Substitutions in a minibinder directed at serine-protein kinase RsbW

The target is serine-protein kinase RsbW from Thermodesulfobacteriota.

Target sequence: MEAEGMIKLIIESRIENVSLIGGAVRGIANGLSFDEMSSYHLELCVVEAVSNATKHAYHSQAGHPVEVDILLFQDRITFKVSDTGESLEPKKVRLLRFDPQKLETLPESGMGLFIMHALMDEVNYETLSGRNTLTMSKFLRKQEQPN

Starting binder sequence: MPPSGGTRAGRRRARIAELEAEQAELLRQIQRYQQRINELELQQSGPPLEEEAPGIVAYDPDAVPEEILRVFNRVVLLIIALGFNKYLLRKARQ

Computed backbone of the complex, before any changes:
């Protein structure tokens, strides 16, 4: 399957640049006629992915790039977030126990992959030759529900 | 006929009240599912270990009961909905 369009965004690994990616993703989603909730969800997933990549690159030398590829296909939109920091190691499954009345106290790093898997139709993480890539896809089809 | 005073402000207030009611319902649902997870954990022989960090309980990938994980994923969806609800409230109040 070939992409119908592609946008590449590259930022330095600084926290303040994460909001720039968020704004760009929301703008693109609005241009593709996603409703406000879906646009918020896409932004949330990409911001979480970029934040994680930024933290990994922070342990490397400062100024490492974080790349976001935004690929539009006929049936889906795909985001690829790439970095050259330390790869994500398999770990224990962490289930969050929290006070729902104090959501601001949630550990930010504990929810990332769960959020992505809950909101995206496909999520894949791979490391090749020192480059980590998180791939997330959301299907674009009108919702037709099988009976 | 004079225009209805405050209809724009009235619609804004009504929207805020609706979003606040949704927030309360989402919080109640999250609490119910959290109670369900606690009940399921009591039925399990073996972990959970109360691992160190407050609010985080760690399992081996193969040791997480499927039903607990399924309910937890539902809680994740409710947390996401609550986040969007808070985003909408912030916009409506501006």
């Amino acid at each position: 399957m070939e992409a119908e369009g592609m946008i590449k965004l590259i930022i330095e690994s600084r926290i303040e640049n994460v909001s720039l990616i968020g704004g760009a993703v929301r703008g693109i989603a609005n241009g593709l006629s996603f409703d406000e909730m879906s646009s918020y969800h896409l932004e949330l997933c990409v911001v979480e992915a970029v934040s994680n990549a930024t933290k990994h690159a922070y342990h490397s030398q400062a100024g490492h790039p974080v790349e976001v590829d935004i690929l539009l296909f006929q049936d889906r939109i795909t985001f690829k977030v790439s970095d050259t920091g330390e790869s994500l190691e398999p770990k224990k499954v962490r289930l969050l126990r929290f006070d729902p009345q104090k959501l601001e106290t949630l550990p930010e790093s504990g929810m990332g992959l769960f959020i992505m898997h809950a909101l995206m139709d496909e999520v894949n993480y791979e490391t090749l030759s020192g480059r980590n890539t998180l791939t997330m896809s959301k299907f674009l089809r009108k919702q037709e529900q099988p009976n | 006929m004079p225009p209805s005073g405050g209809t724009r402000a009235g619609r804004r207030r009504a929207r805020i009240a609706e979003l606040e009611a949704e927030q309360a319902e989402l919080l109640r649902q999250i609490q119910r599912y959290q109670q369900r997870i606690n009940e399921l954990e009591l039925q399990q022989s073996g972990p959970p270990l109360e691992e160190e960090a407050p609010g985080i309980v760690a399992y081996d990938p193969d040791a997480v009961p499927e039903e607990i994980l399924r309910v937890f994923n539902r809680v994740v969806l409710l947390i996401i909905a609550l986040g969007f609800n808070k985003y909408l409230l912030r916009k409506a109040r501006q």

All structures described here are computed, and the effects on binding are predictions drawn from them that no experiment has tested.

The first mutant, p.Ala58Ile + p.Asn73Val, is predicted to bind worse than the starting binder, which remains the template (the best design so far, on which each mutant is built). Binder Ala58, in the second strand, only grazes target Val93 and Arg94, while Asn73, in the second helix, has no consistent partner. The mutant cannot be placed reliably on the target, and these sparse contacts do not explain the decline.

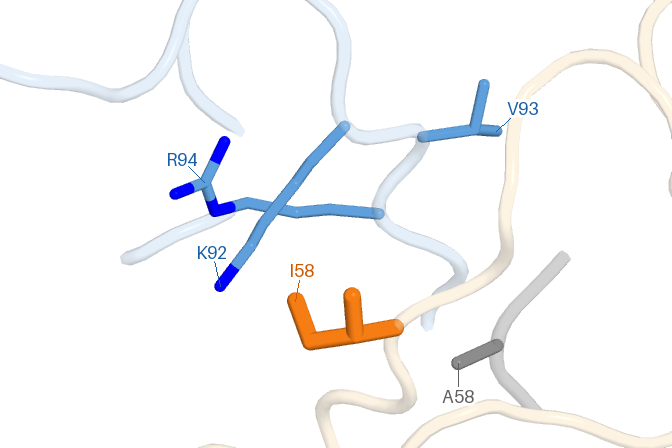
Close-up of p.Ala58Ile, with the old side chain in gray, the new one in orange, and target Lys92, Val93 and Arg94 in blue. Here and below, any dashes link polar atoms that lie close in one sampled model; the discussion ignores those that don't recur across predictions.

The combination p.Glu41Thr + p.Val57Glu + p.Phe72Ala is predicted to be strongly deleterious and is discarded. In the template, Glu41 of the first helix forms a salt bridge with target Arg97, Val57 rests against that same arginine, and Phe72 of the second helix contacts target Leu95 and Phe114. No dependable binding mode emerges for the mutant. Disturbing several supports of one target segment may be responsible, although their contributions cannot be separated.

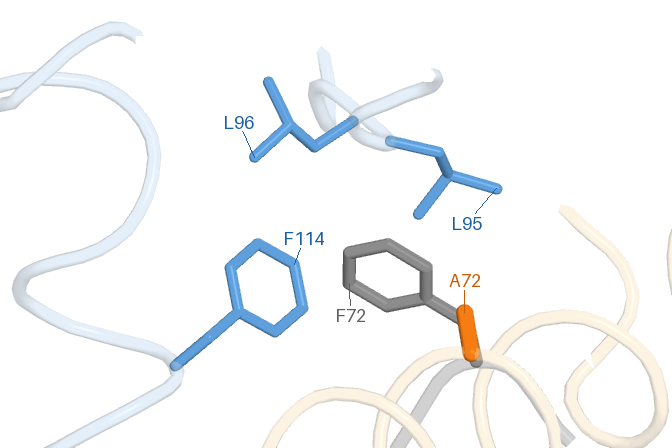
The p.Phe72Ala substitution, overlaid on the template's pose, with target Leu95, Leu96 and Phe114.

On its own, p.Phe72Asn is predicted to bind better, and this mutant becomes the template. Binder Asn72 gives up the ring's contact with target Phe114, stays against Leu95 and adds a hydrogen bond to the Leu96 backbone. A small amide probably suits this site because it can satisfy a polar group on the edge of the target strand. Elsewhere, binder Leu27 gains contact with target Leu103, Gln31 hydrogen-bonds to the target Pro100 backbone, and Glu50 forms a salt bridge with target Lys92.

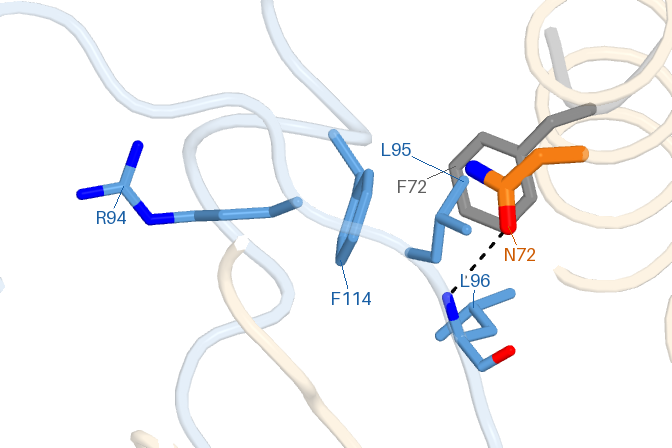
The p.Phe72Asn substitution beside target Arg94, Leu95, Leu96 and Phe114.

With p.Gly55Ile, the design is predicted to bind far worse, so glycine is kept. Binder Gly55 lies in the loop just before the second strand and makes a main-chain hydrogen bond with the backbone of target Arg97. The mutant's position on the target is uncertain. Such a close approach of two backbones plausibly depends on the small size or conformational freedom of glycine.

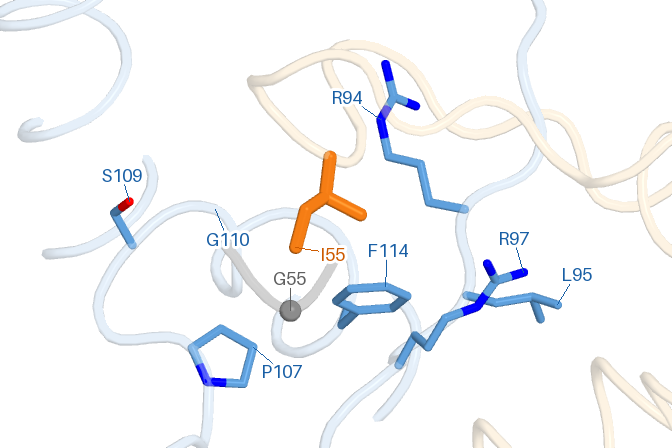
The p.Gly55Ile substitution, superimposed on the template's pose, near target Arg94, Arg97, Pro107 and Phe114.

The mutant p.Tyr59Asn + p.Asn72Leu + p.Phe84His is predicted to bind far worse and is set aside. In the template, Tyr59 pairs with the backbone of target Val93, leans on Leu95 and hydrogen-bonds to Arg97, while binder Phe84 covers target Glu36, Met37 and Tyr40. The new contacts cannot be assigned with confidence. Leucine cannot reproduce the side-chain hydrogen bond of binder Asn72, but smaller, more polar residues at positions 59 and 84 could matter as much.

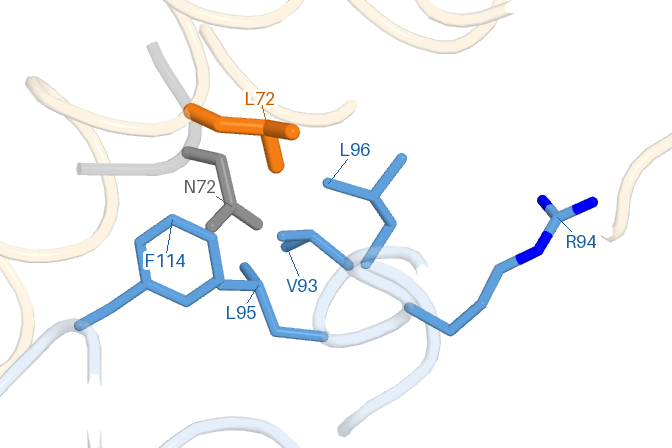
The p.Asn72Leu substitution with target Val93, Leu95, Leu96 and Phe114.

Together, p.Glu41Tyr + p.Gly55Tyr + p.Pro61Phe are predicted to be highly deleterious, and the template stands. They remove the charge that pairs with target Arg97, the glycine that meets its backbone, and a loop proline resting on target Lys91 and Val93. No reliable complex is obtained. The result fits a poor tolerance for bulk at binder position 55, without excluding harm from the other aromatic rings.

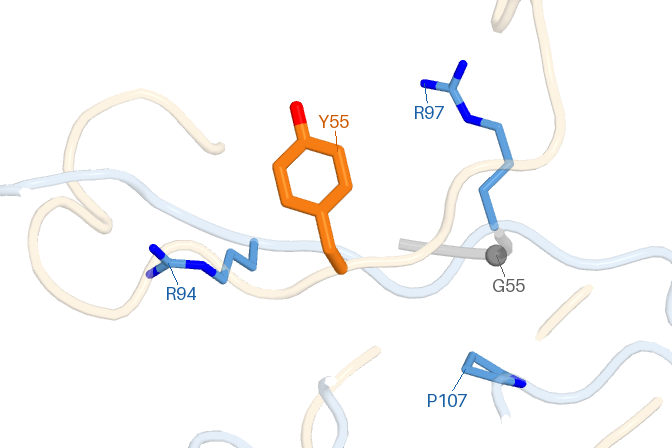
The p.Gly55Tyr substitution, laid over the template's pose, with target Arg94, Arg97 and Pro107.

The single substitution p.Ile80Met is predicted to be deleterious and is not retained. Both side chains reach from the binder's second helix to target Ile115 and Leu119. Binder Ile79 gains contact with target Phe98, but Gln31 loses its links to target Pro100 and Leu103, and Val64 parts from target Leu95. The longer, more flexible methionine may seat the helix differently, although its own contacts show no cause.

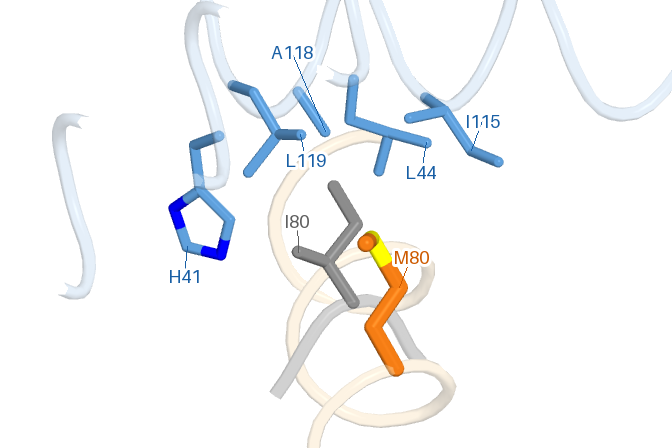
The p.Ile80Met substitution among target His41, Leu44, Ile115 and Leu119.

A binder carrying p.Gln34Leu + p.Val57Arg + p.Phe84Tyr is predicted to bind worse, leaving the template unchanged. Binder Leu34, in the first helix, still touches target Phe98 and Pro100 but loses the hydrogen bond to the Leu96 backbone. Binder Arg57 preserves strand pairing with target Leu95 while bringing a positive charge next to Arg97. Binder Tyr84 trades contact with target Glu36 for a hydrogen bond to the Met37 backbone. The missing amide and the neighboring like charges are both plausible costs.

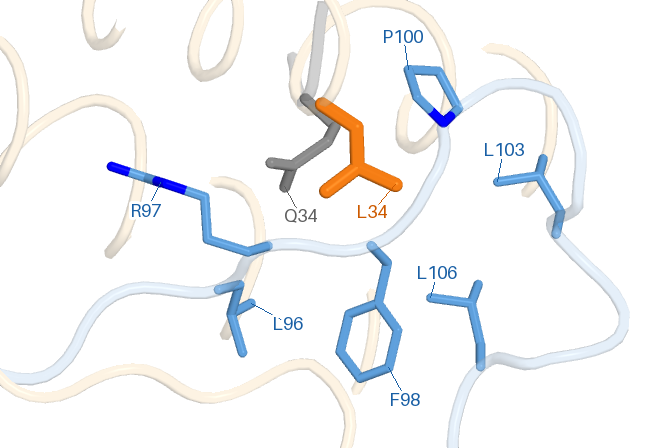
The p.Gln34Leu substitution facing target Leu96, Arg97, Phe98 and Pro100.

The pair p.Gly55Val + p.Tyr59Trp is predicted to be strongly deleterious and is dropped. In the template, these positions hold the target backbone at Arg97 and Val93, respectively, bracketing the paired strand. The mutant has no well-defined placement. Isoleucine, tyrosine and valine at binder position 55 thus all accompany large predicted losses, which suggests a need for glycine, though the tryptophan may contribute here.

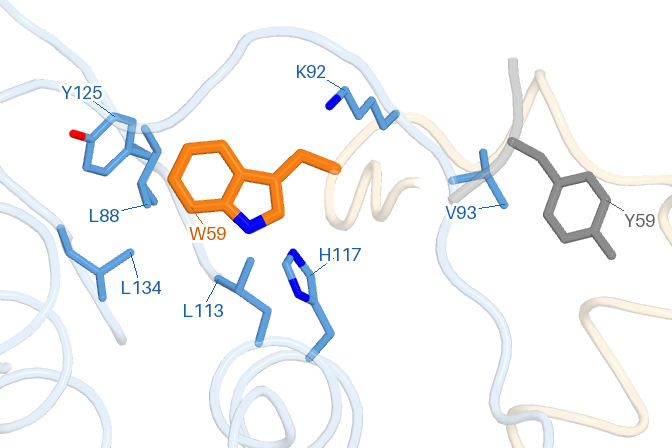
The p.Tyr59Trp substitution, overlaid on the template's pose, with target Lys92, Val93, Leu113 and His117.

The mutant p.Glu41Ile + p.Gly83Arg is predicted to bind better and replaces the template. Binder Ile41 exchanges the salt bridge to target Arg97 for nonpolar contact with Leu95 and Arg97. In the second helix, where Gly83 offers only a backbone hydrogen bond to target Tyr40, the arginine forms a salt bridge with target Glu48 and a hydrogen bond to the Glu108 backbone. Binder Gln31 and Asn38 also gain hydrogen bonds to target Gln101 and Arg97, respectively. Added hydrophobic burial, the new charge pair or both could underlie the gain.

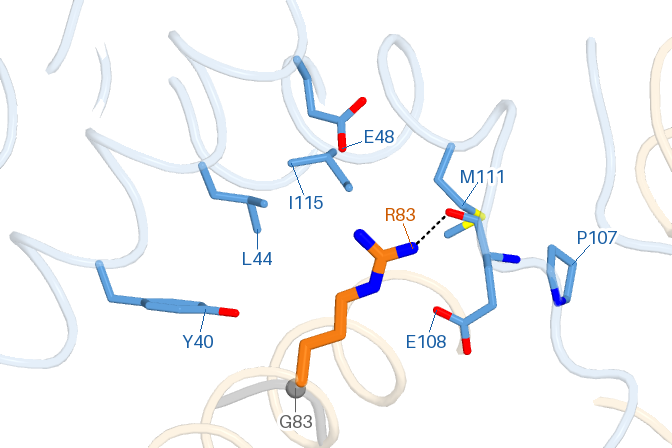
The p.Gly83Arg substitution with target Tyr40, Leu44, Glu48 and Glu108.

Introducing p.Leu77Tyr + p.Leu82Glu is predicted to be deleterious, and neither is carried forward. In the binder's second helix, position 77 shifts its contact from target Ala118 to Leu119, and position 82 loses its faint contact with target Leu106. Although a few contacts appear elsewhere, binder Arg83 loses its salt bridge to target Glu48, and Tyr87 its hydrogen bond to target Arg26. The cost may therefore be indirect, arising from disturbed polar anchors along the helix.

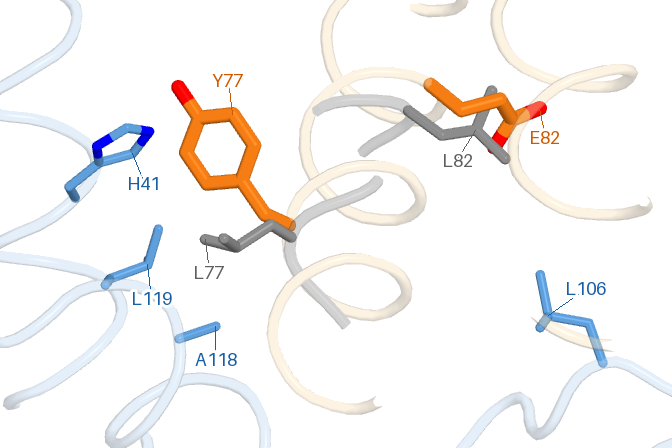
The p.Leu77Tyr + p.Leu82Glu substitutions with target His41, Leu106, Ala118 and Leu119.

With p.Val57Ala + p.Tyr87Phe, the design is predicted to bind worse, and the template is kept. Binder Ala57 maintains the backbone pairing with target Leu95 and the contact with Arg97. Binder Phe87, late in the second helix, still lies against target Glu36 and Tyr40, but lacks the hydroxyl that bonds to Arg26 and Glu36. That loss is a likely contributor, though it is not isolated, and hydrogen bonds to target Gln101 and Arg97 also disappear.

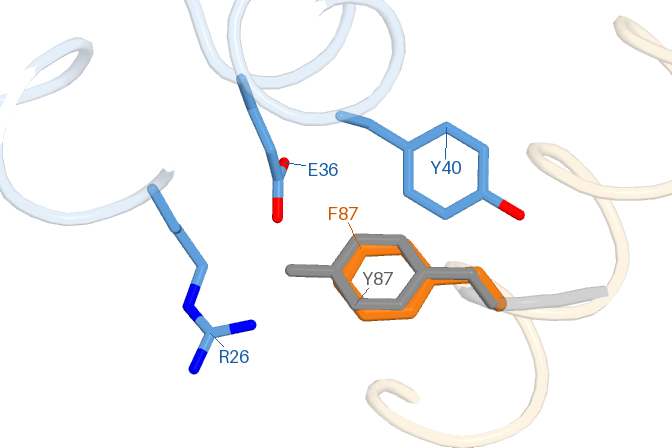
The p.Tyr87Phe substitution next to target Arg26, Glu36 and Tyr40.

The double mutant p.Ile41Glu + p.Glu50Tyr is predicted to bind worse and is not adopted. Binder Glu41 restores the salt bridge with target Arg97 while still touching Leu95. In the binder's first strand, Tyr50 merely brushes target Lys92, with which Glu50 forms a salt bridge, and binder Glu52 loses its own bridge to that lysine. Neither the restored pair nor the removal of a like charge near target Glu89 appears to compensate, but either substitution could contribute to the decline.

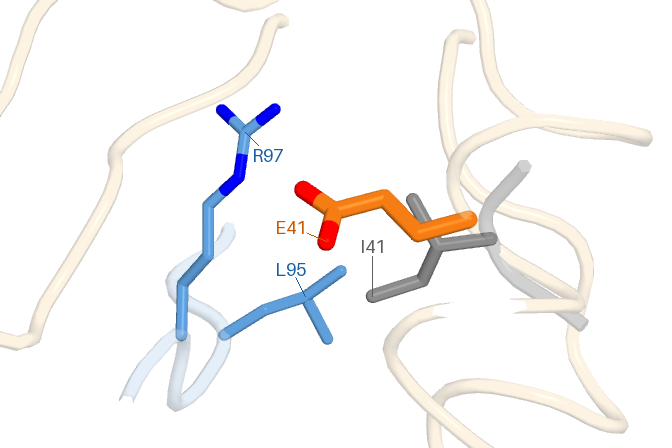
The p.Ile41Glu substitution alongside target Leu95 and Arg97.

The substitution p.Leu42Asp is predicted to be neutral, so the template retains leucine. Binder Leu42, in the first helix, has no persistent target contact, whereas aspartate forms a salt bridge with target Arg97. That arginine also gains a bond to the backbone of binder Asn38 but loses one to binder Tyr59. Being already well engaged, it may simply exchange partners.

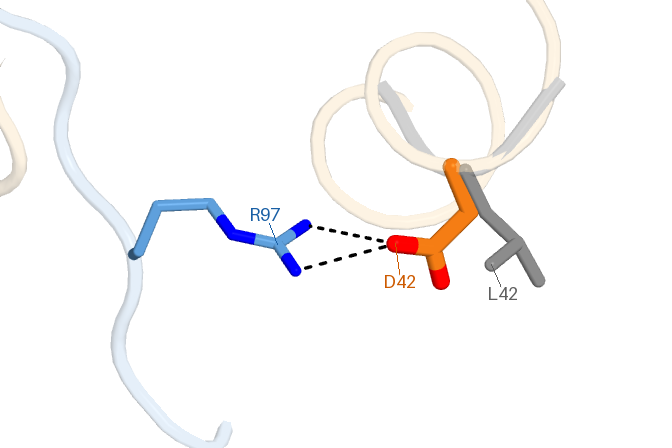
The p.Leu42Asp substitution and target Arg97.

In combination, p.Pro47Asp + p.Ile56Val + p.Val76Ile are predicted to be deleterious and are discarded. Binder loop position 47 has no lasting target contact with either residue. In the second strand, Val56 keeps target Pro107 and Gly110 but no longer reaches Phe114, while binder Ile76 adds target Leu96 to its contact with Phe114. Poorer filling of the hydrophobic site around position 56 is one reasonable explanation, and a looser loop without proline is another.

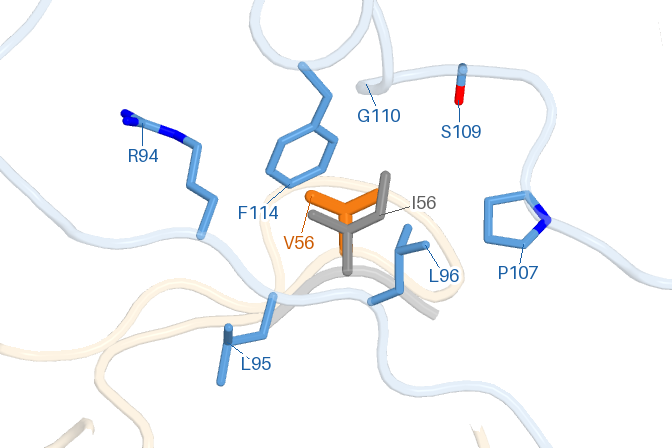
The p.Ile56Val substitution amid target Leu96, Pro107, Gly110 and Phe114.

The set p.Ile37Leu + p.Leu77Asp + p.Phe84Trp is predicted to be beneficial, and all three enter the template. In the first helix, binder Leu37 settles against target Leu96, which isoleucine only skims. Binder Asp77 retains little of the leucine's contact with target Ala118, and Trp84 covers target Glu36, Met37 and Tyr40 as phenylalanine does. A closer fit at position 37 or a broader ring at 84 could explain the gain, but no mutant separates the three effects.

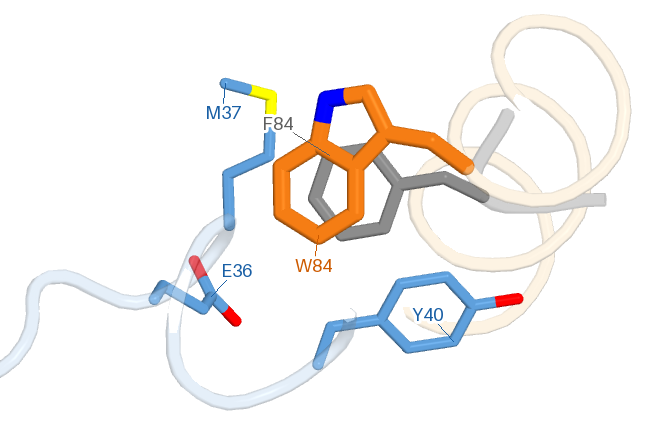
The p.Phe84Trp substitution against target Glu36, Met37 and Tyr40.

The mutant p.Ala58Trp + p.Val64Tyr + p.Arg83Trp is predicted to bind far worse and is set aside. Binder Trp58 spreads from target Lys92 onto Val93 and Arg94, while loop residue Tyr64 keeps target Leu95 but loses Val93. Binder Trp83 touches a wide patch that includes target Leu44, Pro107, Met111 and Ile115, but forfeits the salt bridge to Glu48. Binder Leu49, Glu52 and Ile56 also lose contacts, suggesting that the added bulk unsettles the strands even as it covers new surface.

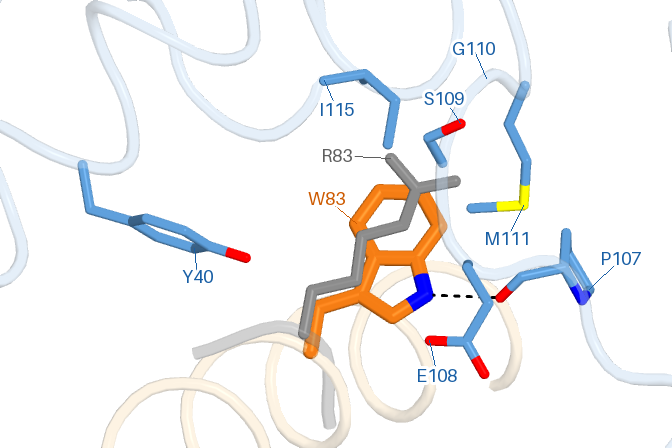
The p.Arg83Trp substitution with target Tyr40, Pro107, Glu108, Met111 and Ile115.

A design with p.Leu49Phe + p.Asp77Asn is predicted to bind worse, and the template stands. In the first strand, binder Leu49 rests on target Lys92, whereas phenylalanine leaves it and makes only glancing contact with target Arg97. Position 77 stays at the fringe of target Ala118, and binder Ile56 loses target Met111. Weaker packing by the strands is a plausible cause, though the change in charge at position 77 cannot be excluded.

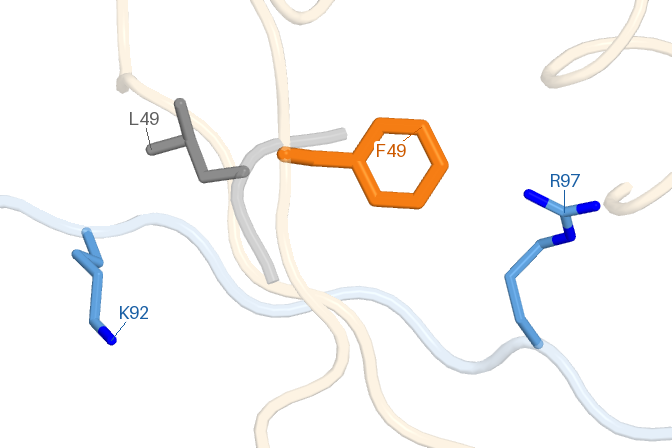
The p.Leu49Phe substitution with target Lys92 and Arg97.

The best design overall carries p.Ile37Leu + p.Glu41Ile + p.Phe72Asn + p.Leu77Asp + p.Gly83Arg + p.Phe84Trp. It is predicted to bind far better than the starting binder, and its interface is modeled with confidence.

Final binder sequence: MPPSGGTRAGRRRARIAELEAEQAELLRQIQRYQQRLNELILQQSGPPLEEEAPGIVAYDPDAVPEEILRVNNRVVDLIIALRWNKYLLRKARQ

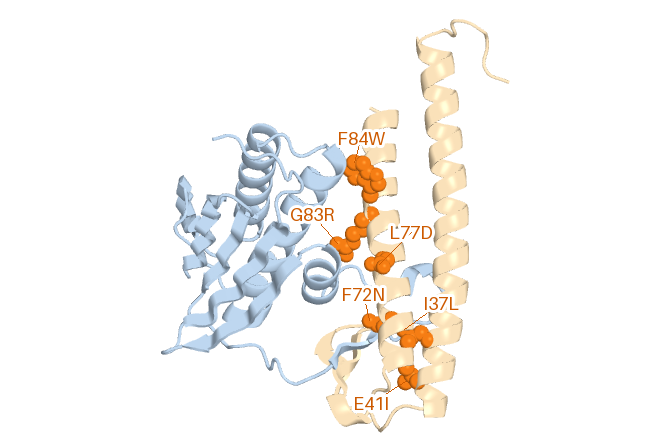
The whole final complex, with the target in pale blue, the binder in pale orange and the side chains that differ from the start as orange spheres.

The predictions favor a binder that pairs with the target backbone from Val93 to Arg97 through Gly55, Val57 and Tyr59, with the amides of binder Gln34 and Asn72 bonding to the backbone of target Leu96. Of the retained substitutions, only Asn72 is shown to help the prediction on its own. Aliphatic side chains at binder positions 37, 41 and 64 enclose this segment, while binder Leu49, Glu50 and Glu52 meet target Lys92 and Arg94 with nonpolar contact and complementary charge.

Against the target helices, the models prefer branched hydrophobic residues, with binder Ile56, Val76, Ile79 and Ile80 covering target Met111, Phe114, Ile115 and Leu119. The best-ranked arrangement adds an arginine at position 83 for target Glu48, a large aromatic at 84 over target Met37 and Tyr40, and a tyrosine at 87 whose hydroxyl reaches target Arg26 and Glu36.

The predictions most clearly disfavor replacing binder Gly55 with a bulky residue and, less severely, placing methionine at position 80. Combined mutants also argue, more tentatively, against large rings at positions 49, 58, 64 and 83, a shorter side chain at 56, and loss of the polar groups at 34, 50, 72 and 87. An extra salt bridge to target Arg97 brings no predicted benefit.